Interviewer: The target is a polyketide cyclase from Micromonosporaceae: MTTAFIPAFTTSAIVERPAPEVWARLTDWPAAPAWMPGVDSVRVEGERLTFRARGRERTGRVEVVEPGRTVVLHSAQGGVSAAYTYTCEPDGDRTRVALTADCRAGGVWRPFGGLLRAAIRRADGGQLAAFKQVVEAG

The starting binder is a nanobody, numbered sequentially along its chain: QVQLVETGGGLVQPGGSLRLSCTASGFTMSGYLGTWYRQAPGKQRELVAVISHDGGLTNYTDSVRGRFTISRDNTKNMVYLQMNSLKPEDTAVYYCNVFDGDSWGQGTQVTVSS

Co-folded model of the target and the binder:
């Protein structure tokens, strides 16, 4: 039986800055707490990111699929994996940024995939709007 | 130190009710999914109920759906499990946690027996 991977959410925003600038700001992970709600700090060690949030640390892995265009932030914990795929598309002097957030639930979490996706959407569905505001303010 | 303390367990007759409480210290639960697990002797630990960080979404395994209700009070850093219509099959040590939490409390024993 093949189960389709259903995204938690997909959003996009037009950022009123050129694509190289937007990409530089997007991939400046230590600055990400300004637009990632609830994240206090991010440390970068190669492709590994360590997020500190609400008194706890979690790790993620950055995969640059196409420099200047596509990057994926991966995480895996407790039988659940998640991937946040960001794309940057030039649009004249502006940039169309898209975010697709997905997860896969395994182990004891397998029956709870729908709840996990809804929770991701509630927590992070506004992330690109925050990113747009931060980038355009400075 | 991260700590989770479960309370409210006990011995009840079939058909009875119990309310479990989970208190967390050393971190704020409100950013995470809240969870209840149970483990009967000789069995694997089973995730039975989940609640979203803001309390607006819940889900349950089929064996407890309609009988158990998970809830949370983020102002008190607490998660609860109301257990109604208890059956002998619900006998287990119950543990709370959060999504991707790797610290466990001692749990609270629930025993359903005549």

Every structure and binding effect discussed here is a computational prediction, not a measurement.

Do the binder substitutions Tyr32Glu and Val50Tyr leave binding better or worse?

Designer: Far worse, the model predicts, with no reliable placement on the target. Originally, Tyr32 hydrogen-bonds to the backbone of target Ala53, and Val50 nestles against target Trp109, Phe112 and Leu115. Tyrosine may crowd that hydrophobic patch, but either substitution could be responsible.

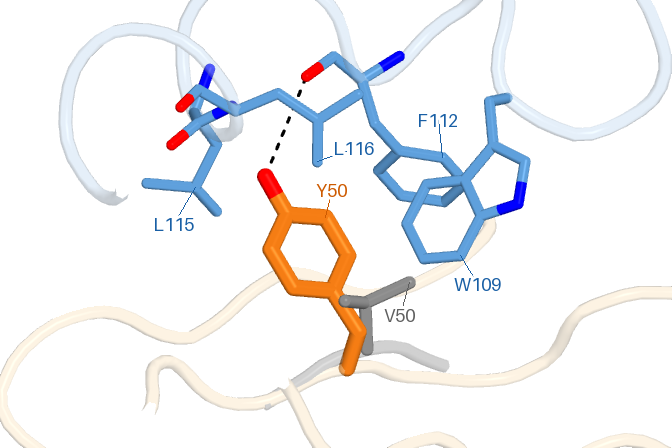
Val50Tyr beside target Trp109, Phe112 and Leu115, with the old side chain gray, the new one orange and target residues blue. The close-ups each come from a single predicted structure, whose polar contacts are dashed; a bond that most other predictions lack is treated as absent in the text.

Interviewer: True or false: Leu57Met with Asp102Asn changes binding very little.

Designer: False; predicted binding deteriorates. In CDR2, Met57 keeps leucine's contacts with target Leu115 and Ala118 but loses Arg122. In CDR3, Asp102 only grazes target Arg56, though neutralizing it may remove some attraction.

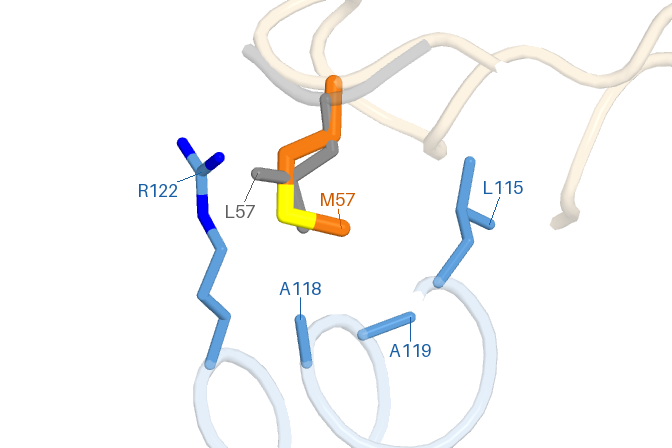
Leu57Met near target Leu115, Ala118 and Arg122.

Interviewer: Are Gly31Asp, Leu33Gly and Gly101Leu together harmful or helpful?

Designer: Very harmful, the predictions suggest, and the binding geometry becomes uncertain. Both original glycines are peripheral, whereas Leu33 in CDR1 rests on target Trp109 and Leu115. Removing its side chain plausibly leaves a gap.

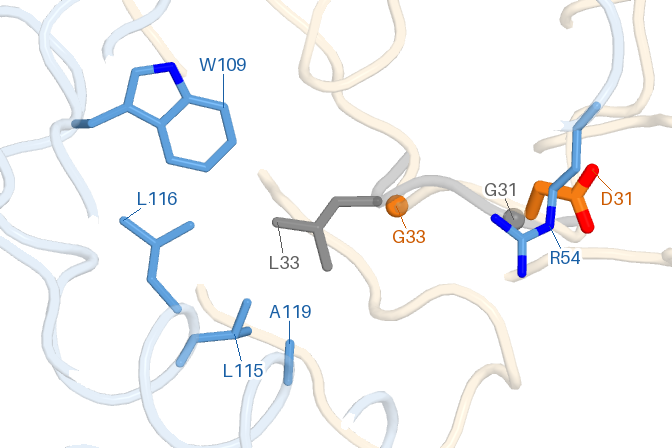
Leu33Gly and Gly31Asp overlaid on the earlier pose, near target Arg54, Trp109 and Leu115.

Interviewer: Do Leu57Tyr, Thr58Gly and Asp102Gln compromise binding?

Designer: Yes, severely in the model, which finds no convincing complex. Tyrosine may fit poorly where Leu57 meets target Leu115, Ala118 and Arg122, and glycine may loosen CDR2. The starting design remains the current lead.

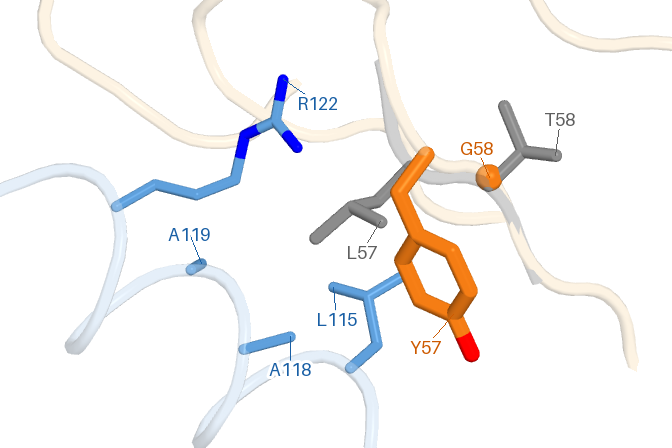
Leu57Tyr and Thr58Gly overlaid on the earlier pose, near target Leu115, Ala118 and Arg122.

Interviewer: Is binding better or worse with Asn59Asp and Asp100Pro?

Designer: Better, by prediction, so this becomes the current lead. Asp59 retains asparagine's packing against target Phe112 and Leu115. Pro100 gives up a salt bridge and backbone hydrogen bond to target Arg56, keeps Gln77 and reaches Arg58. Proline may compensate by stiffening CDR3, though neither substitution appears alone.

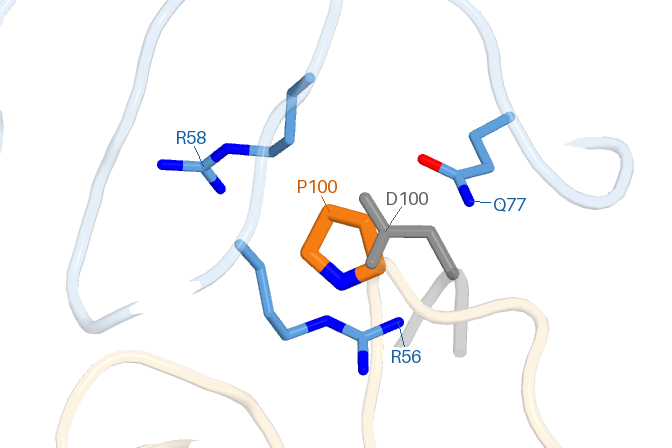
Asp100Pro beside target Arg56, Arg58 and Gln77.

Interviewer: True or false: Leu57Val makes little difference.

Designer: False; computed binding improves, and valine is carried forward. In the preceding lead, leucine touches target Ala118 and Arg122; valine adds Leu115, suggesting that a compact, branched side chain suits this helix. Elsewhere, binder Tyr32 gains target Arg54, while binder Pro100 loses target Arg58.

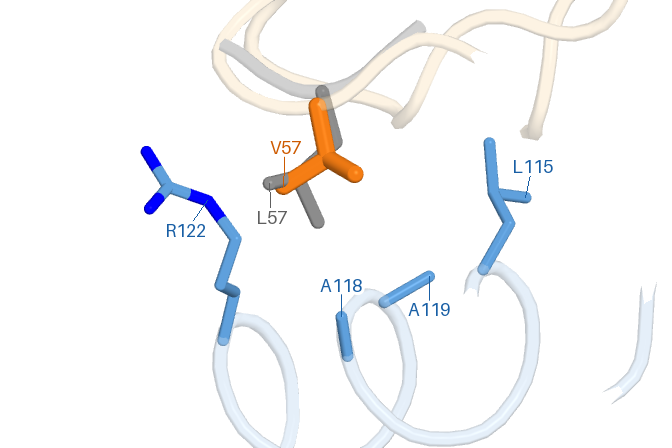
Leu57Val against target Leu115, Ala118 and Arg122.

Interviewer: Do Phe27Ile, Val50Ser and Val57Glu help or harm?

Designer: They greatly harm predicted binding. Ile27 loses phenylalanine's contact with target Arg56, and Glu57 retains only target Ala118. Ser50 keeps valine's neighbors, but its hydroxyl probably suits those oily surfaces poorly. Binder Tyr32 also loses its hydrogen bond.

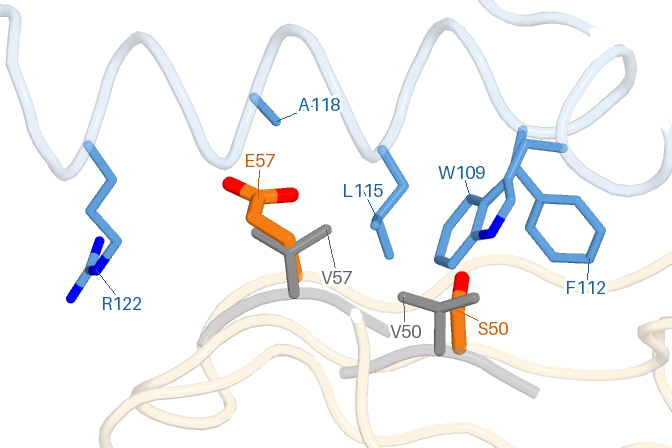
Val50Ser and Val57Glu with target Trp109, Phe112, Leu115, Ala118 and Arg122.

Interviewer: Does Phe99Ile compromise binding relative to the current lead?

Designer: Yes, the predicted loss is large, with no dependable pose. Phe99 in CDR3 spans target Gln77, Val80 and Trp109. In this version of the loop, the smaller isoleucine may be unable to cover that surface.

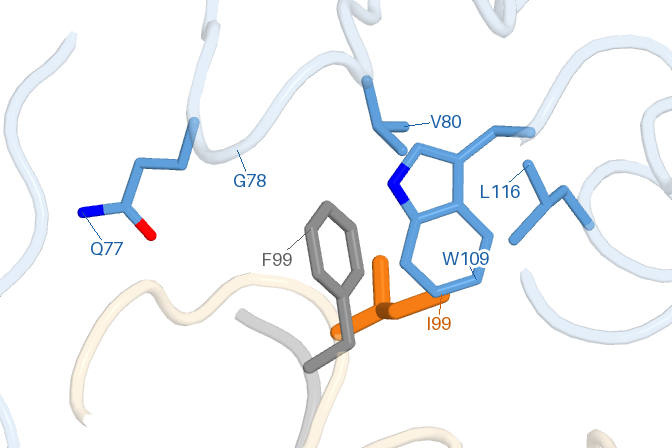
Phe99Ile near target Gln77, Val80 and Trp109.

Interviewer: Is Thr58Trp with Phe99Ile better or worse than the current lead?

Designer: Worse, as modelled. Of phenylalanine's target partners, Ile99 keeps only Trp109, which may explain the decline, although binder Pro100 regains target Arg58. Trp58, like threonine, merely brushes target Leu115.

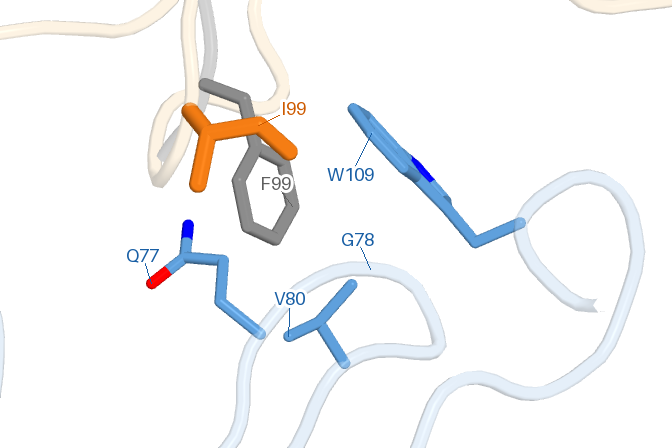
Phe99Ile beside target Gln77, Gly78, Val80 and Trp109.

Interviewer: True or false: Gly31Asp, Pro100Leu and Gly101Leu leave binding much the same.

Designer: False; expected binding falls sharply. Asp31 gains a salt bridge to target Arg54, Leu100 still meets target Gln77, and Leu101 finds no lasting partner. However, binder Phe27, Tyr32 and His53 lose contacts with target Arg56, Ala53 and Arg122, respectively, perhaps because the binder sits differently.

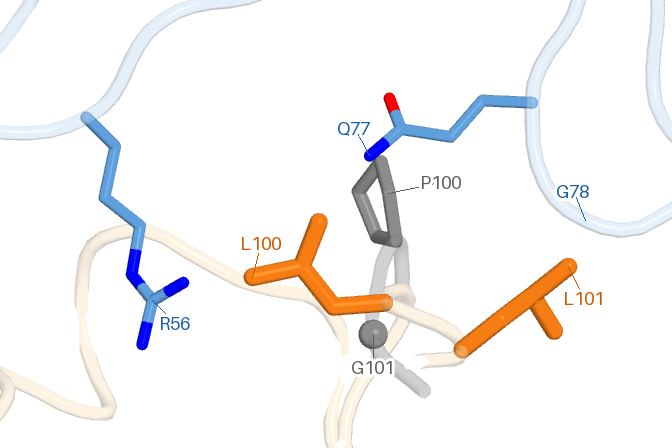
Pro100Leu and Gly101Leu near target Arg56, Gln77 and Gly78, with the old binder overlaid on the new pose.

Interviewer: Is combining Thr58Trp, Phe99Ile and Ser103Pro harmful or helpful?

Designer: Helpful, the predictions indicate, and all three enter the current lead. Ile99 leaves phenylalanine's site for target Arg56 and Arg58, while binder Pro100 gains target Gly78 and Val80. In the framework, Tyr37 gains a hydrogen bond to target Trp109, and Thr61 loses target Phe112. Trp58 stays peripheral.

Only Ser103Pro separates this design from the unfavorable Thr58Trp and Phe99Ile pair. Serine skims target Arg56 and proline has no steady contact, so I infer that it works by reshaping CDR3.

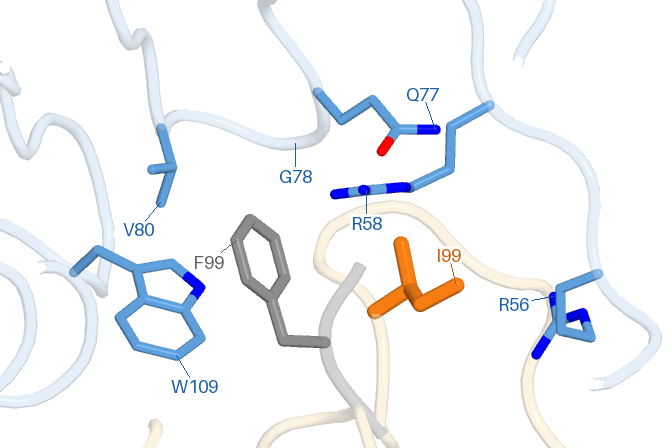
Phe99Ile among target Arg56, Arg58, Val80 and Trp109.

Interviewer: Do Phe27His, Asp59Glu and Pro100Ile compromise binding?

Designer: Yes, heavily, by prediction. His27 loses target Arg56 but hydrogen-bonds to the backbone of target Arg54, while binder Thr28 and Ser30 lose their bonds to that residue. Glu59 keeps aspartate's partners, and Ile100 keeps proline's while adding a backbone hydrogen bond to target Gln77. These exchanges don't readily explain so large a drop.

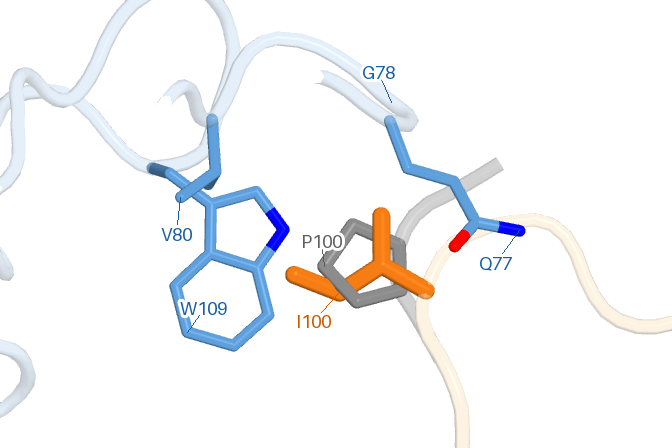
Pro100Ile against target Gln77, Gly78, Val80 and Trp109.

Interviewer: Tell me how the design with Phe27Trp, Trp58Tyr and Pro100Ser compares with the current lead.

Designer: It is predicted to bind worse. Contacts at binder positions 27 and 58 persist, but Ser100 loses proline's packing against target Gly78, Val80 and Trp109, a plausible cost of a small polar replacement. Binder Val2 and Ile99 also part from target Arg56.

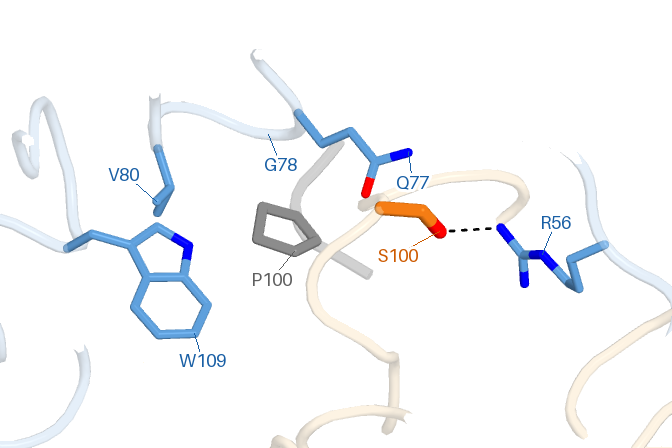
Pro100Ser near target Gly78, Val80 and Trp109.

Interviewer: True or false: Asp54Pro, Asp59Gln and Ile99Pro hardly affect binding.

Designer: False; modelled binding is far poorer, and no trustworthy arrangement emerges. Asp54Pro removes the charge that pairs with target Arg122, the other substitutions alter packing residues, and the prolines may distort both loops. Their effects can't be separated.

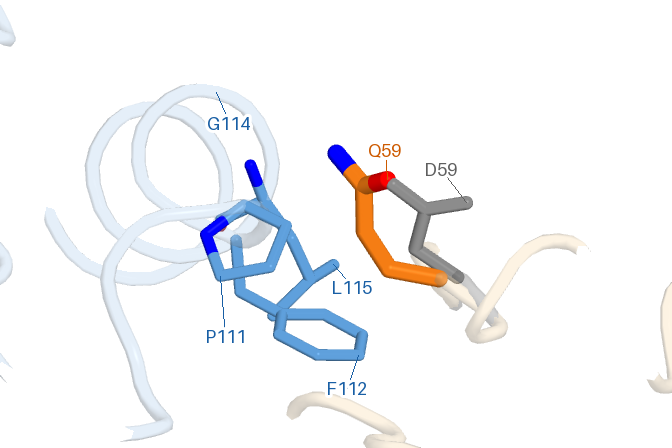
Asp59Gln overlaid on the earlier pose, near target Pro111, Phe112 and Leu115.

Interviewer: Are Ser30Asn and His53Leu helpful or harmful?

Designer: Very harmful, according to the prediction. Asn30 preserves serine's hydrogen bonding to target Arg54. His53 lies against target Arg122 and Ala123, whereas leucine scarcely reaches Ala123, making the lost ring the likelier cause.

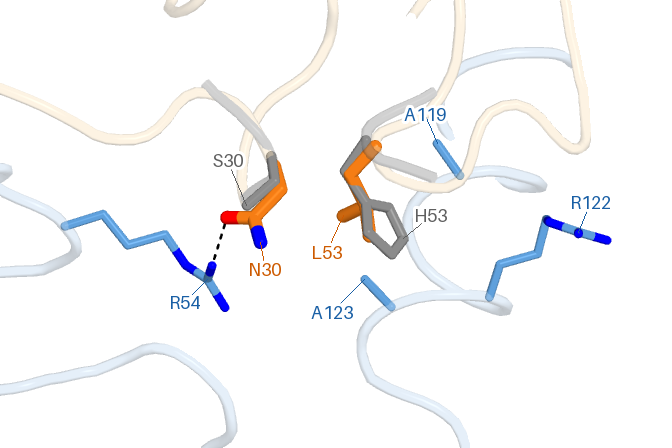
His53Leu and Ser30Asn with target Arg54, Arg122 and Ala123.

Interviewer: Do Ser30Glu, Tyr32Glu and Gly101Lys compromise binding?

Designer: Yes, predicted binding weakens. Glu30 still bonds to target Arg54, through its own backbone, and Lys101 stays marginal. Glu32 forms a salt bridge with target Arg56 but forfeits tyrosine's hydrogen bond and packing, while binder Pro100 loses target Val80 and Trp109. Charge pairing seems insufficient compensation.

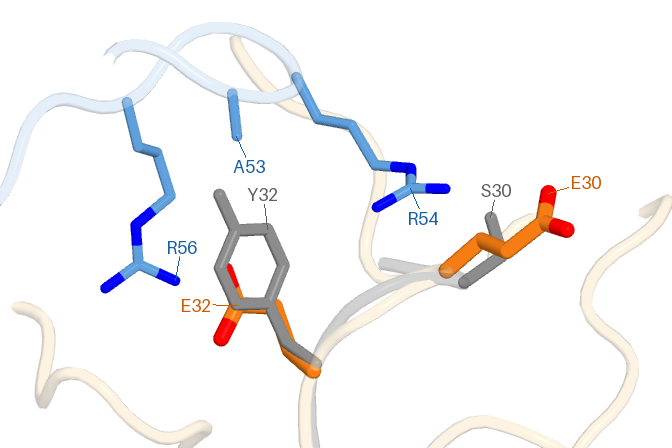
Tyr32Glu and Ser30Glu beside target Ala53, Arg54 and Arg56.

Interviewer: Do Leu33Phe, Asp59Asn and Gly101Thr leave binding better or worse?

Designer: Far worse, as computed. Phe33 extends beyond target Trp109 to Phe112, Leu115 and Leu116, and Thr101 reaches target Arg56. But Asn59 shifts from target Phe112 and Leu115 to Val108 and Pro111, and binder Ser30, Ser52 and His53 lose contacts. Added bulk may displace the binder.

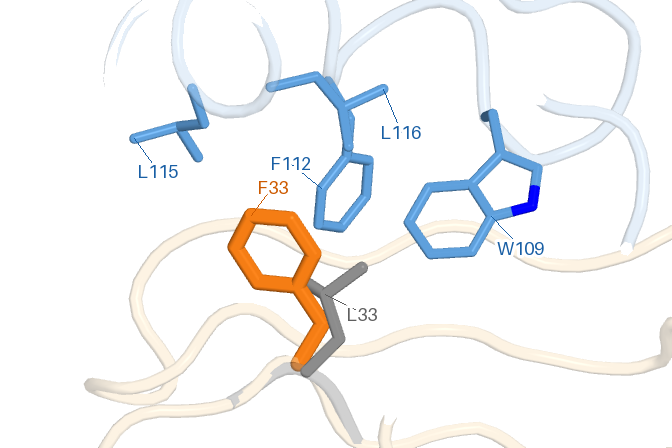
Leu33Phe near target Trp109, Phe112, Leu115 and Leu116, with the old binder overlaid on the new pose.

Interviewer: Which design comes out best overall?

Designer: The one carrying Leu57Val, Thr58Trp, Asn59Asp, Phe99Ile, Asp100Pro and Ser103Pro. Its interface is confidently modelled, and its predicted binding is far better than the start's: QVQLVETGGGLVQPGGSLRLSCTASGFTMSGYLGTWYRQAPGKQRELVAVISHDGGVWDYTDSVRGRFTISRDNTKNMVYLQMNSLKPEDTAVYYCNVIPGDPWGQGTQVTVSS

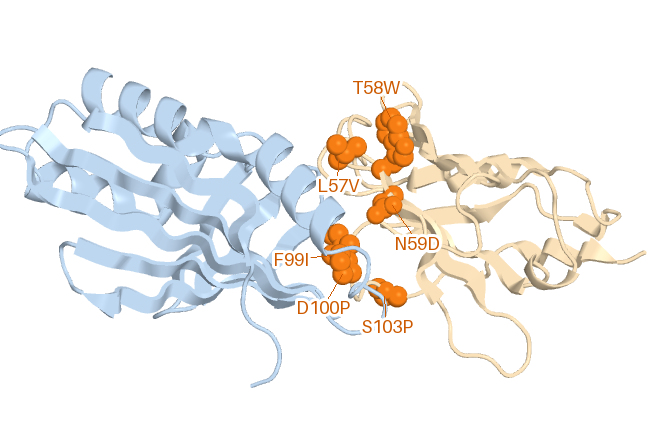
The final complex, with the target pale blue, the binder pale orange and substituted side chains as orange spheres.

Interviewer: What does this target want from a binder?

Designer: The predictions favor moderately sized nonpolar side chains, binder Leu33, Leu47 and Val50, over the patch formed by target Trp109, Phe112 and Leu115, with binder Tyr37 and Asp59 alongside. Around target Arg122, they favor the binder's compact Val57, aromatic His53 and acidic Asp54. Near target Arg54 and Arg56, they favor rings at binder positions 27 and 32, hydrogen bonds from 28 and 30, and an acid at 102. In CDR3, they favor Pro100 against target Val80 and Trp109, and Ile99 only where Pro103 accompanies it.

They argue against enlarging or stripping the side chains on the hydrophobic patch and against trading snug packing for salt bridges, though most of that evidence comes from combined substitutions.